Student: Which surface of the target does this nanobody cover? The target is an HD domain-containing protein from Bacillota.

Target sequence: MNIKQAISYAARKHDGQKRKVDDVPYISHPFQVGMLLLQHGHKEEVVIAGLLHDVVEDTDGTLDEIEAMFGKEVASLVSYASEPDKSLSWEERKKHTIETIKTASVGAKLVVCADKIDNLSSLLQNEKELGESMWDSFKRDKSAQQWYYSNIYRSLTFGLKENEHPKLFDDFKKMLDIFV

Starting nanobody sequence: QVQLQESGGGTVQPGGSLKLSCSAAPEDISIIRSMGWFRQAPGQEREFVAGIMLFGGFTYYADSVKGRFTISRDNAMNAVYLQMNSVKAEDTAVYYCAAVFKFGFNMRESDVFYWGQGTQVTVSS

Co-folded model of the target and the binder:
């Protein structure tokens, strides 16, 4: 299986989905994530996992389907992008994610990092265009998001010296500094 | 904050050439995915001119400048250039450097996160 097949699969699974703030097809987000990982020279399984990271969360796609098509490594990486229990509070789900990432493989951390970079770029652009009122649409305020993104960065870098950080983590930190 | 510095504006005769440059601090450029140029003539809306995707170096142009203008990047200087050849009176405008956080082959004004302050280009006899 290859990147072309992953693009086709993700595009079919997300067909008809739109981003809530604008009229852009939802596939734009996984595509940006995959391109970030490819730009940074990461291996094919990580790029594919980035392209597929929302398929299980947001579509009828399954981890078994992904494993059959793209292998166990890709399925494992995608599983880190999914929250385990939607019945938990926002705070409980985010604390779980923060802890899980701390000990995740480098590949899983890279997928998460690229995902957060694209999400943060959208938040920054929307805030620039709409001002502080964009936060009125969220059940959690800006400071809660700042807490979450800051702790994601701490988990990504847990146990790493500054000179050991993947370049992608430095890019996330720069965007985080604009946001916090 | 990313800060964009344009230079190279001035007066040029019709059919002549001019080169614009735009730079950002080295650490700032790492989060920018595309850079490009827009222009605004008096009484008109700002319009796209040219863009370059910093990954892979793919370039794209407005139809009005294709074949005459070339956008390029110097990674060592962290600079983006607009080479304007065979200039026409209608190229007279303030030229703005633009930076975008997302990948794309078309740069819309609404996608631009950072703008330069602008540099005047005047095409006159």
């Amino acid at each position: 299986m290859n990147i072309k097949q992953a693009i086709s699969y993700a595009a079919r699974k997300h067909d008809g989905q739109k981003r809530k703030v604008d009229d852009v097809p939802y596939i734009s987000h996984p595509f940006q994530v995959g391109m970030l990982l490819l730009q940074h020279g990461h291996k094919e399984e990580v790029v594919i996992a980035g392209l597929l990271h929302d398929v299980v969360e947001d579509t009828d796609g399954t981890l078994d389907e992904i494993e059959a098509m793209f292998g166990k490594e890709v399925a494992s990486l995608v599983s880190y992008a999914s929250e385990p229990d939607k019945s938990l509070s926002w705070e409980e789900r985010k604390k779980h994610t923060i802890e899980t990432i701390k000990t995740a493989s480098v590949g899983a951390k890279l997928v998460v990092c690229a995902d957060k970079i694209d999400n943060l770029s959208s938040l920054l652009q929307n805030e620039k265009e709409l001002g502080e009122s964009m936060w009125d649409s969220f059940k959690r305020d800006k400071s809660a998001q700042q807490w979450y993104y800051s702790n994601i960065y701490r988990s990504l870098t847990f146990g790493l010296k500054e000179n050991e950080h993947p370049k992608l983590f430095d890019d996330f930190k720069k965007m985080l500094d604009i946001f916090v | 904050q990313v800060q964009l510095q344009e230079s190279g504006g001035g007066t040029v005769q019709p059919g002549g050439s001019l080169k614009l440059s735009c730079s950002a601090a080295p650490e700032d450029i790492s989060i920018i995915r595309s850079m490009g140029w827009f222009r605004q003539a008096p009484g008109q809306e700002r319009e796209f001119v040219a863009g370059i995707m910093l990954f892979g170096g793919f370039t794209y142009y407005a139809d009005s400048v294709k074949g005459r203008f070339t956008i390029s990047r110097d990674n060592a200087m962290n600079a983006v250039y607009l080479q304007m050849n065979s200039v026409k009176a209608e190229d007279t405008a303030v030229y703005y450097c633009a930076a975008v956080f997302k990948f794309g082959f078309n740069m819309r004004e609404s996608d631009v996160f950072y703008w330069g302050q602008g540099t005047q280009v005047t095409v006159s006899s």

Tutor: It covers a helical surface. With both chains numbered sequentially, the target offers a largely hydrophobic patch at Met35, Leu36 and Leu38, another at Leu124 and Met175, and polar residues such as Gln32, Asp118 and Gln125. All structures and effects on binding here are computed, not measured, and reflect how a prediction rates the interface. Each mutant is compared with the reference, the best design so far.

Student: Is M107L, in CDR3, harmful or helpful?

Tutor: Helpful, the prediction says, so it enters the reference. Neither side chain holds a steady target contact, which suggests an indirect effect. Elsewhere, the binder's Met53 now packs against target Met35 and its Phe101 against Leu124, while its Ser30 loses a hydrogen bond to Asp171.

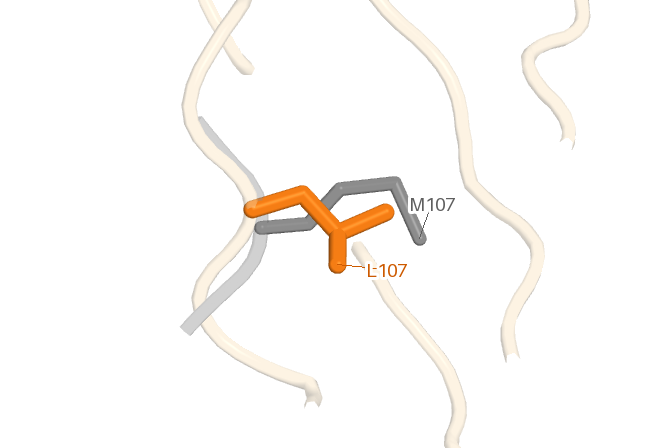
M107L, with no target residue near enough to draw; close-ups show old side chains in gray, new ones in orange and target residues in blue. Here and below, any dashes link polar atoms that lie close in one sampled model; some don't hold up in repeat predictions, and the text doesn't count them.

Student: True or false: F113Y, in CDR3, would cost the binder some binding.

Tutor: False; it gains predicted binding and is kept. Both rings lie against the target's Leu124, Gln125 and Lys128, and Tyr113 adds a backbone hydrogen bond to Lys128. The binder's Ser30 also regains its bond to Asp171. A ring with a hydroxyl plausibly suits this partly polar patch, though the hydroxyl shows no bond of its own.

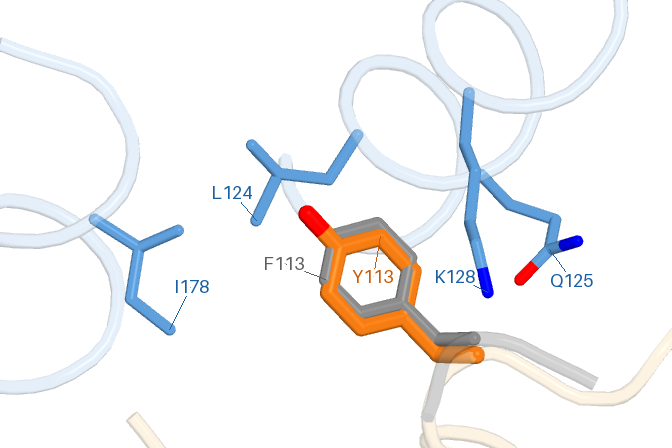
F113Y beside target Leu124, Gln125, Lys128 and Ile178.

Student: Good or bad for binding: K102F, in CDR3?

Tutor: Bad, as modelled. The binder's Lys102 forms a salt bridge with target Asp118 and a hydrogen bond with Ser122. Phenylalanine keeps the packing on Gln32, Ser121 and Ser122 but makes neither bond. That loss seems to outweigh any relief from removing a positive charge near target Arg19.

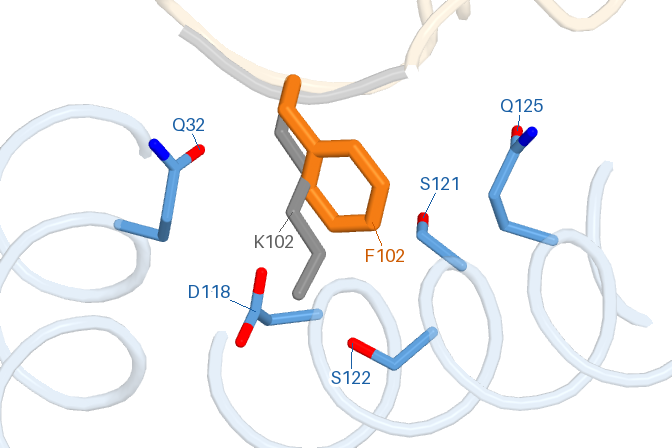
K102F among target Gln32, Asp118, Ser121 and Ser122.

Student: Does F101Y, next door, make a better or a worse binder?

Tutor: A far worse one, by prediction, with no reliable binding position. The binder's Phe101 sits against target Ser121, Leu124 and Met175. Perhaps this mostly hydrophobic spot has no room or bonding partner for a hydroxyl.

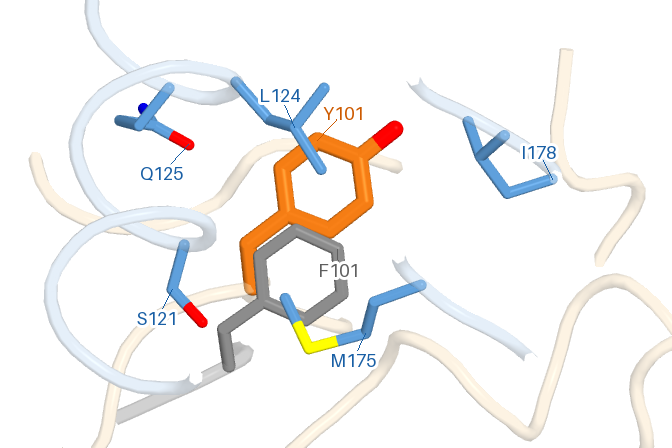
F101Y with target Ser121, Leu124, Met175 and Ile178.

Student: Is D111Y, in CDR3, harmful or helpful?

Tutor: Harmful, in the computed complex. The binder's Asp111 only grazes target Gln125, whereas tyrosine makes a backbone hydrogen bond to it. However, the binder's Phe55 loses its packing on Leu38, so the local gain may come at the expense of fit elsewhere.

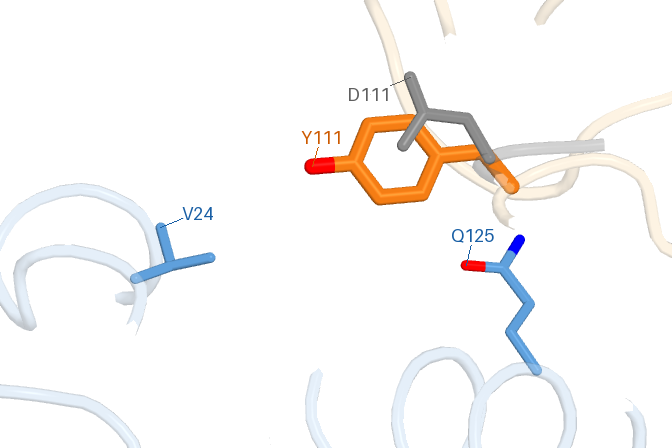
D111Y near target Val24 and Gln125.

Student: True or false: E109P, in CDR3, would weaken binding.

Tutor: False; predicted binding improves, and the reference takes Pro109. Neither residue steadily touches the target. Proline restricts the backbone and could influence the loop's shape, but the contacts offer no explanation.

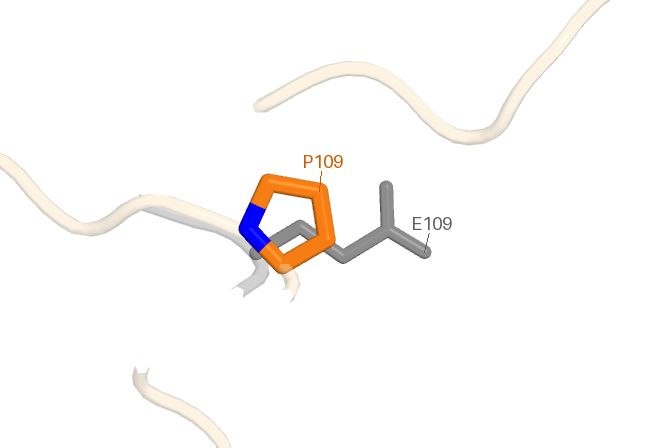
E109P, with no target residue near enough to draw.

Student: Good or bad for binding: N106Q, in the same loop?

Tutor: Bad, according to the prediction. The amide side chain grows by one carbon, with no lasting target contact before or after, so the cause is unclear.

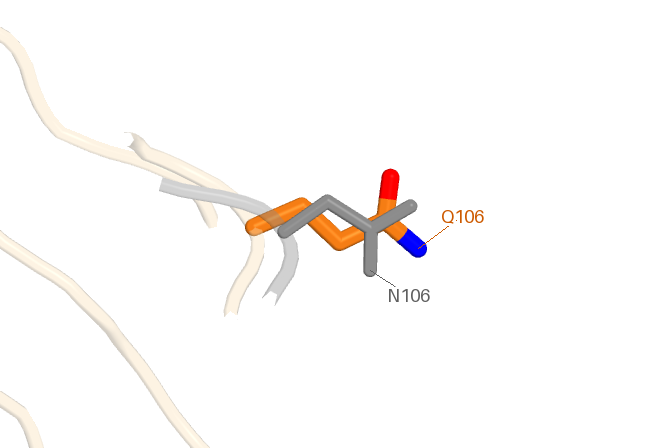
N106Q, with no target residue within drawing range.

Student: Do D28L, in CDR1, and K102F together make a better or a worse binder?

Tutor: A much worse one is expected. Binder position 28 makes no steady contact either way, while Phe102 again gives up the bonds to target Asp118 and Ser122. That probably contributes, but the contacts don't explain why this drop is larger than with K102F alone.

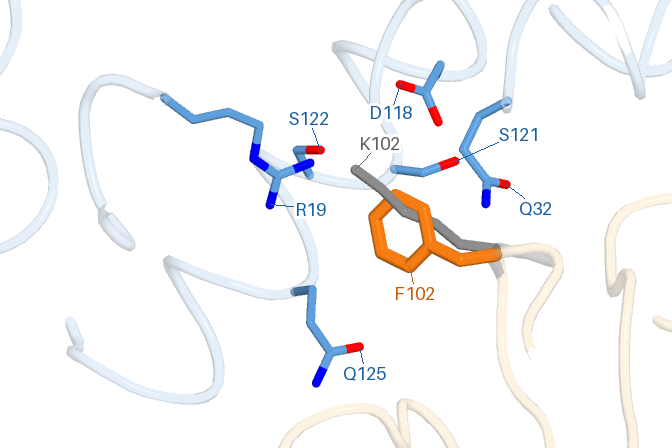
K102F with target Arg19, Gln32, Asp118 and Ser122.

Student: Is the combination of D28L, G57S, G104L and N106Q harmful or helpful?

Tutor: Helpful, as computed, and all four are carried forward. These positions span the three CDRs, and none steadily contacts the target before or after. In CDR2, though, the binder's Leu54 gains a backbone hydrogen bond to Gln39, and Phe55 gains packing on Met35. Replacing two flexible glycines might settle the loops, but no single mutation can be credited, and N106Q alone was unfavorable.

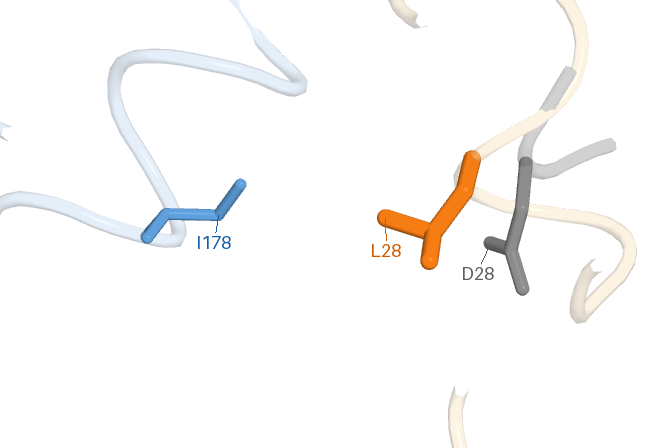
D28L near target Ile178.

Student: True or false: Y113Q would cost the binder some binding.

Tutor: True, and the predicted loss is large. Glutamine keeps the packing on target Leu124 and hydrogen-bonds with Gln125, but loses the ring's packing on Gln125 and Lys128 and the backbone bond to Lys128. The binder's Lys102 also slips off Ser121. New polar bonds seem a poor substitute for a broad ring here.

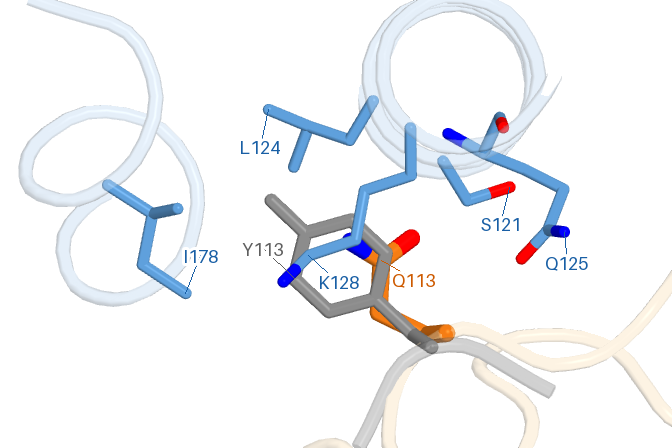
Y113Q beside target Leu124, Gln125 and Lys128.

Student: Good or bad for binding: going back with Y113F?

Tutor: Neither; predicted binding is about the same, and Tyr113 stays. Phenylalanine lacks the backbone bond to target Lys128, but covers Leu124, Gln125 and Lys128 and also reaches Ile178. Tyrosine's earlier advantage thus seems to depend on context, with the ring mattering more than the hydroxyl.

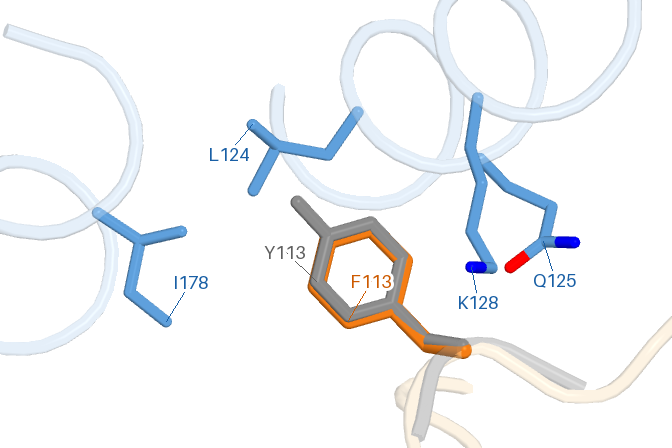
Y113F with target Leu124, Gln125, Lys128 and Ile178.

Student: Do S30G, L54A, V112D and Y113T give a better or a worse binder?

Tutor: A far worse one in the prediction, which cannot place it with confidence. In the reference, the binder's Ser30 hydrogen-bonds to Asp171 and Lys174, while Leu54 and Val112 make backbone bonds to Gln39 and Gln125. Losing the ring at 113 is a plausible cause, but the four effects cannot be separated.

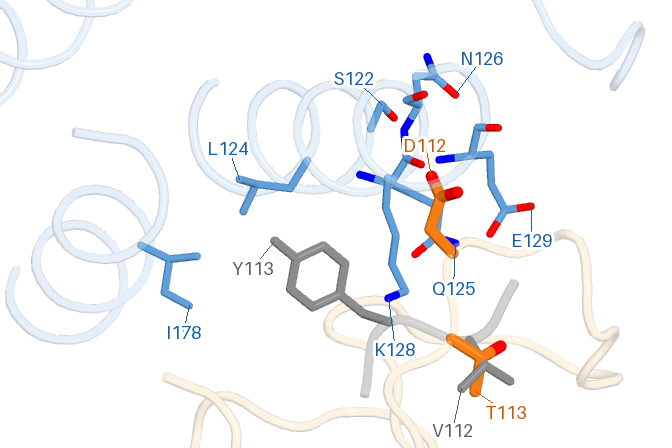
Y113T and V112D, laid onto the reference's pose, near target Leu124, Gln125, Lys128 and Glu129.

Student: Are I31S, M53W, F55P and F103S together harmful or helpful?

Tutor: Very harmful, by prediction, leaving no dependable pose. The binder's Ile31 normally rests on Asp171, Lys174 and Met175. Its Met53, Phe55 and Phe103 all touch target Met35, with the two rings also covering Leu36, Leu38 and Gln39 between them. Shrinking three hydrophobic side chains and enlarging another probably spoils this fit, though the blame cannot be divided.

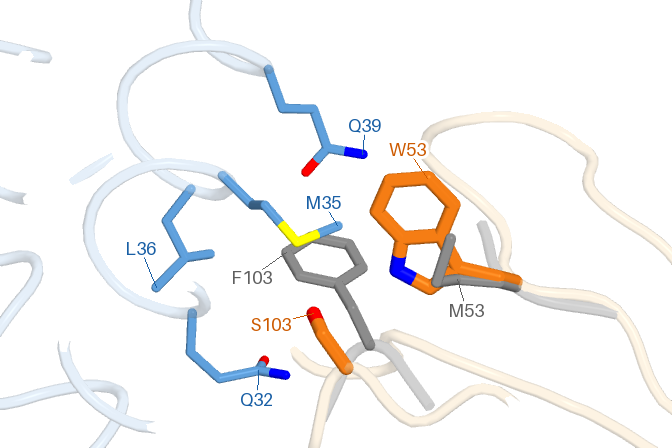
F103S and M53W, laid onto the reference's pose, by target Gln32, Met35, Leu36 and Gln39.

Student: True or false: L28D, K102F, F105L and Y113F together would reduce binding.

Tutor: True; modelled binding falls sharply. Binder positions 28 and 105 have no steady contact either way. Phe113 keeps the ring's packing, and a backbone bond to target Lys128 now comes from Val112 instead. Phe102 adds packing on Gln125 but lacks the bonds to Asp118 and Ser122. It is the likeliest culprit, since K102F alone was unfavorable and Y113F alone was neutral.

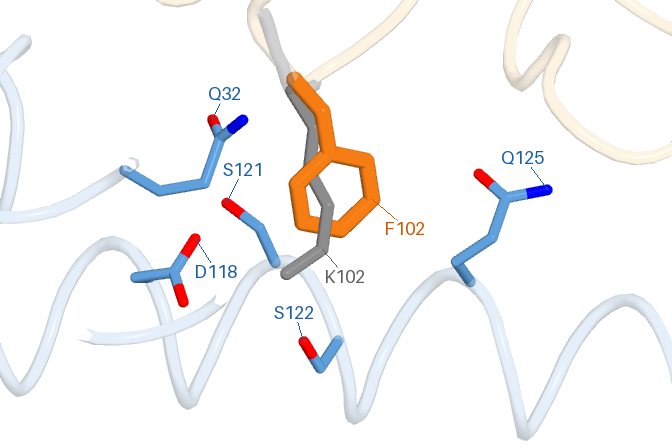
K102F among target Gln32, Asp118, Ser122 and Gln125.

Student: Good or bad for binding: S30A, F101Y, F103R and V112F?

Tutor: Very bad, as predicted, with no trustworthy pose. The binder loses the Ser30 hydroxyl that bonds to Asp171 and Lys174, gains a charge where Phe103 lay on Met35 and Leu36, and gains bulk at 112, by Gln125. F101Y, facing Leu124, Met175 and Ile178, was enough alone to unsettle the pose, so we learn little about the other three.

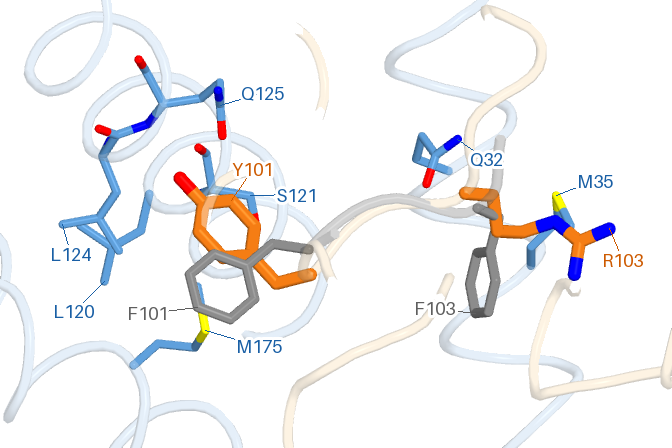
F103R and F101Y, laid onto the reference's pose, near target Gln32, Met35, Leu124 and Met175.

Student: Do V100A and P109E, both in CDR3, make a better or a worse binder?

Tutor: A better one, computationally, and both join the reference. Binder position 100 has no steady contact with either side chain. Pro109 only brushes target Glu129, and the restored glutamate holds no contact. The contacts don't account for the gain, and since it undoes an earlier favorable mutation, proline is evidently not required.

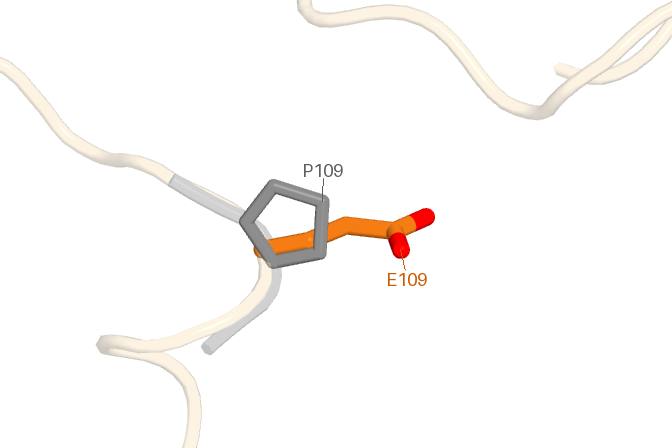
P109E, with no target residue near enough to draw.

Student: Is K102Y with Y113M harmful or helpful?

Tutor: Strongly harmful, the prediction says. The binder's Tyr102 hydrogen-bonds to the backbone of target Ser122 but cannot replace the salt bridge to Asp118. Met113 still touches Leu124, Gln125 and Lys128, yet both it and Phe101 lack the reference's packing on Ile178. Either mutation could contribute.

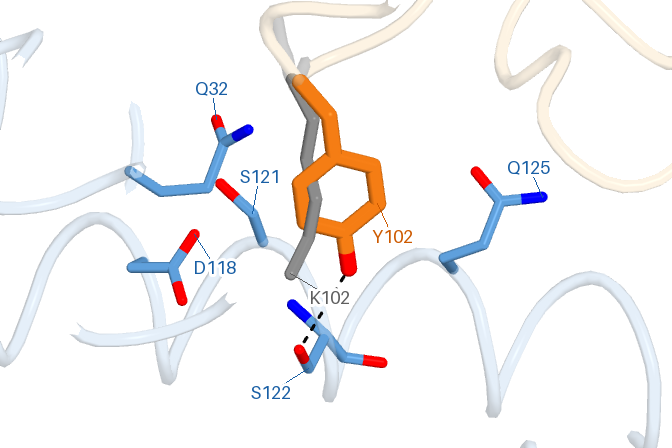
K102Y with target Gln32, Asp118, Ser121 and Ser122.

Student: True or false: S110R, in CDR3, would cost the binder some binding.

Tutor: False; predicted binding is retained without a gain, so Ser110 stays. Both residues hydrogen-bond to target Gln125 through the backbone, which may explain why the side chain matters little. Arginine forms no salt bridge.

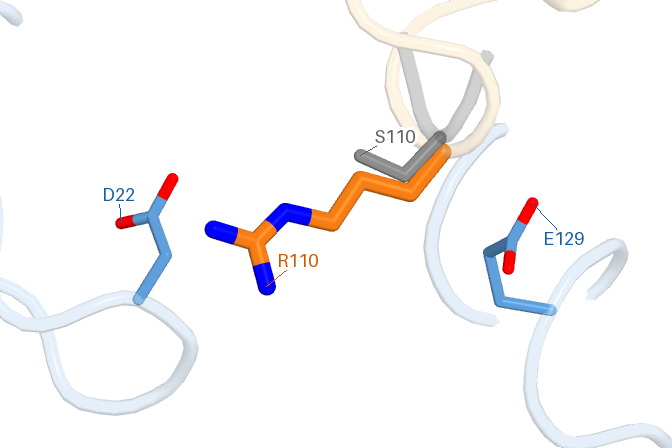
S110R near target Asp22 and Glu129.

Student: Which design is best overall?

Tutor: The reference carrying D28L, G57S, V100A, G104L, N106Q, M107L and F113Y. It is predicted to bind far better than the start, with a confidently modelled interface.

Its sequence: QVQLQESGGGTVQPGGSLKLSCSAAPELISIIRSMGWFRQAPGQEREFVAGIMLFGSFTYYADSVKGRFTISRDNAMNAVYLQMNSVKAEDTAVYYCAAAFKFLFQLRESDVYYWGQGTQVTVSS

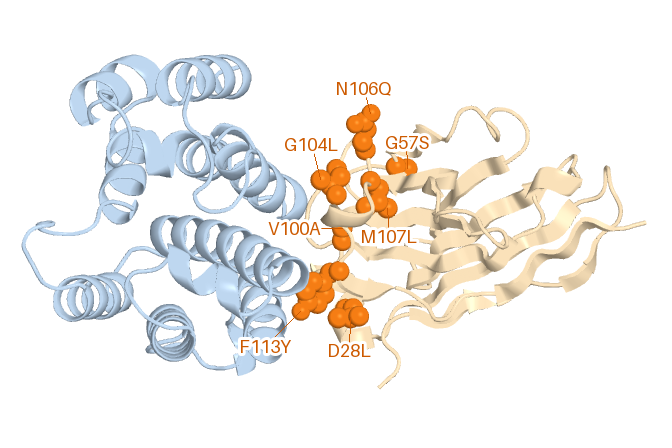
The whole final complex, with the target pale blue, the binder pale orange and side chains that differ from the start as orange spheres.

Student: What does this target want from a binder?

Tutor: The predictions most clearly favor three features in CDR3: phenylalanine at 101 against target Leu124, Met175 and Ile178; lysine at 102 to bond with Asp118 and Ser122; and tyrosine or phenylalanine at 113 across Leu124, Gln125 and Lys128.

They also favor keeping the binder's hydrophobic Met53, Phe55 and Phe103 around target Met35, and its Ile31 and hydrogen-bonding Ser30 by Asp171 and Lys174, although these were changed only in groups. Binder positions 54, 110 and 112 bond through the backbone, and 110 accepts serine or arginine. Loop positions outside the interface deserve attention too, since six of the seven retained mutations make no steady target contact.

The predictions argue against tyrosine at 101 or 111, exchanging the charge at 102 for a ring, and giving up the ring at 113.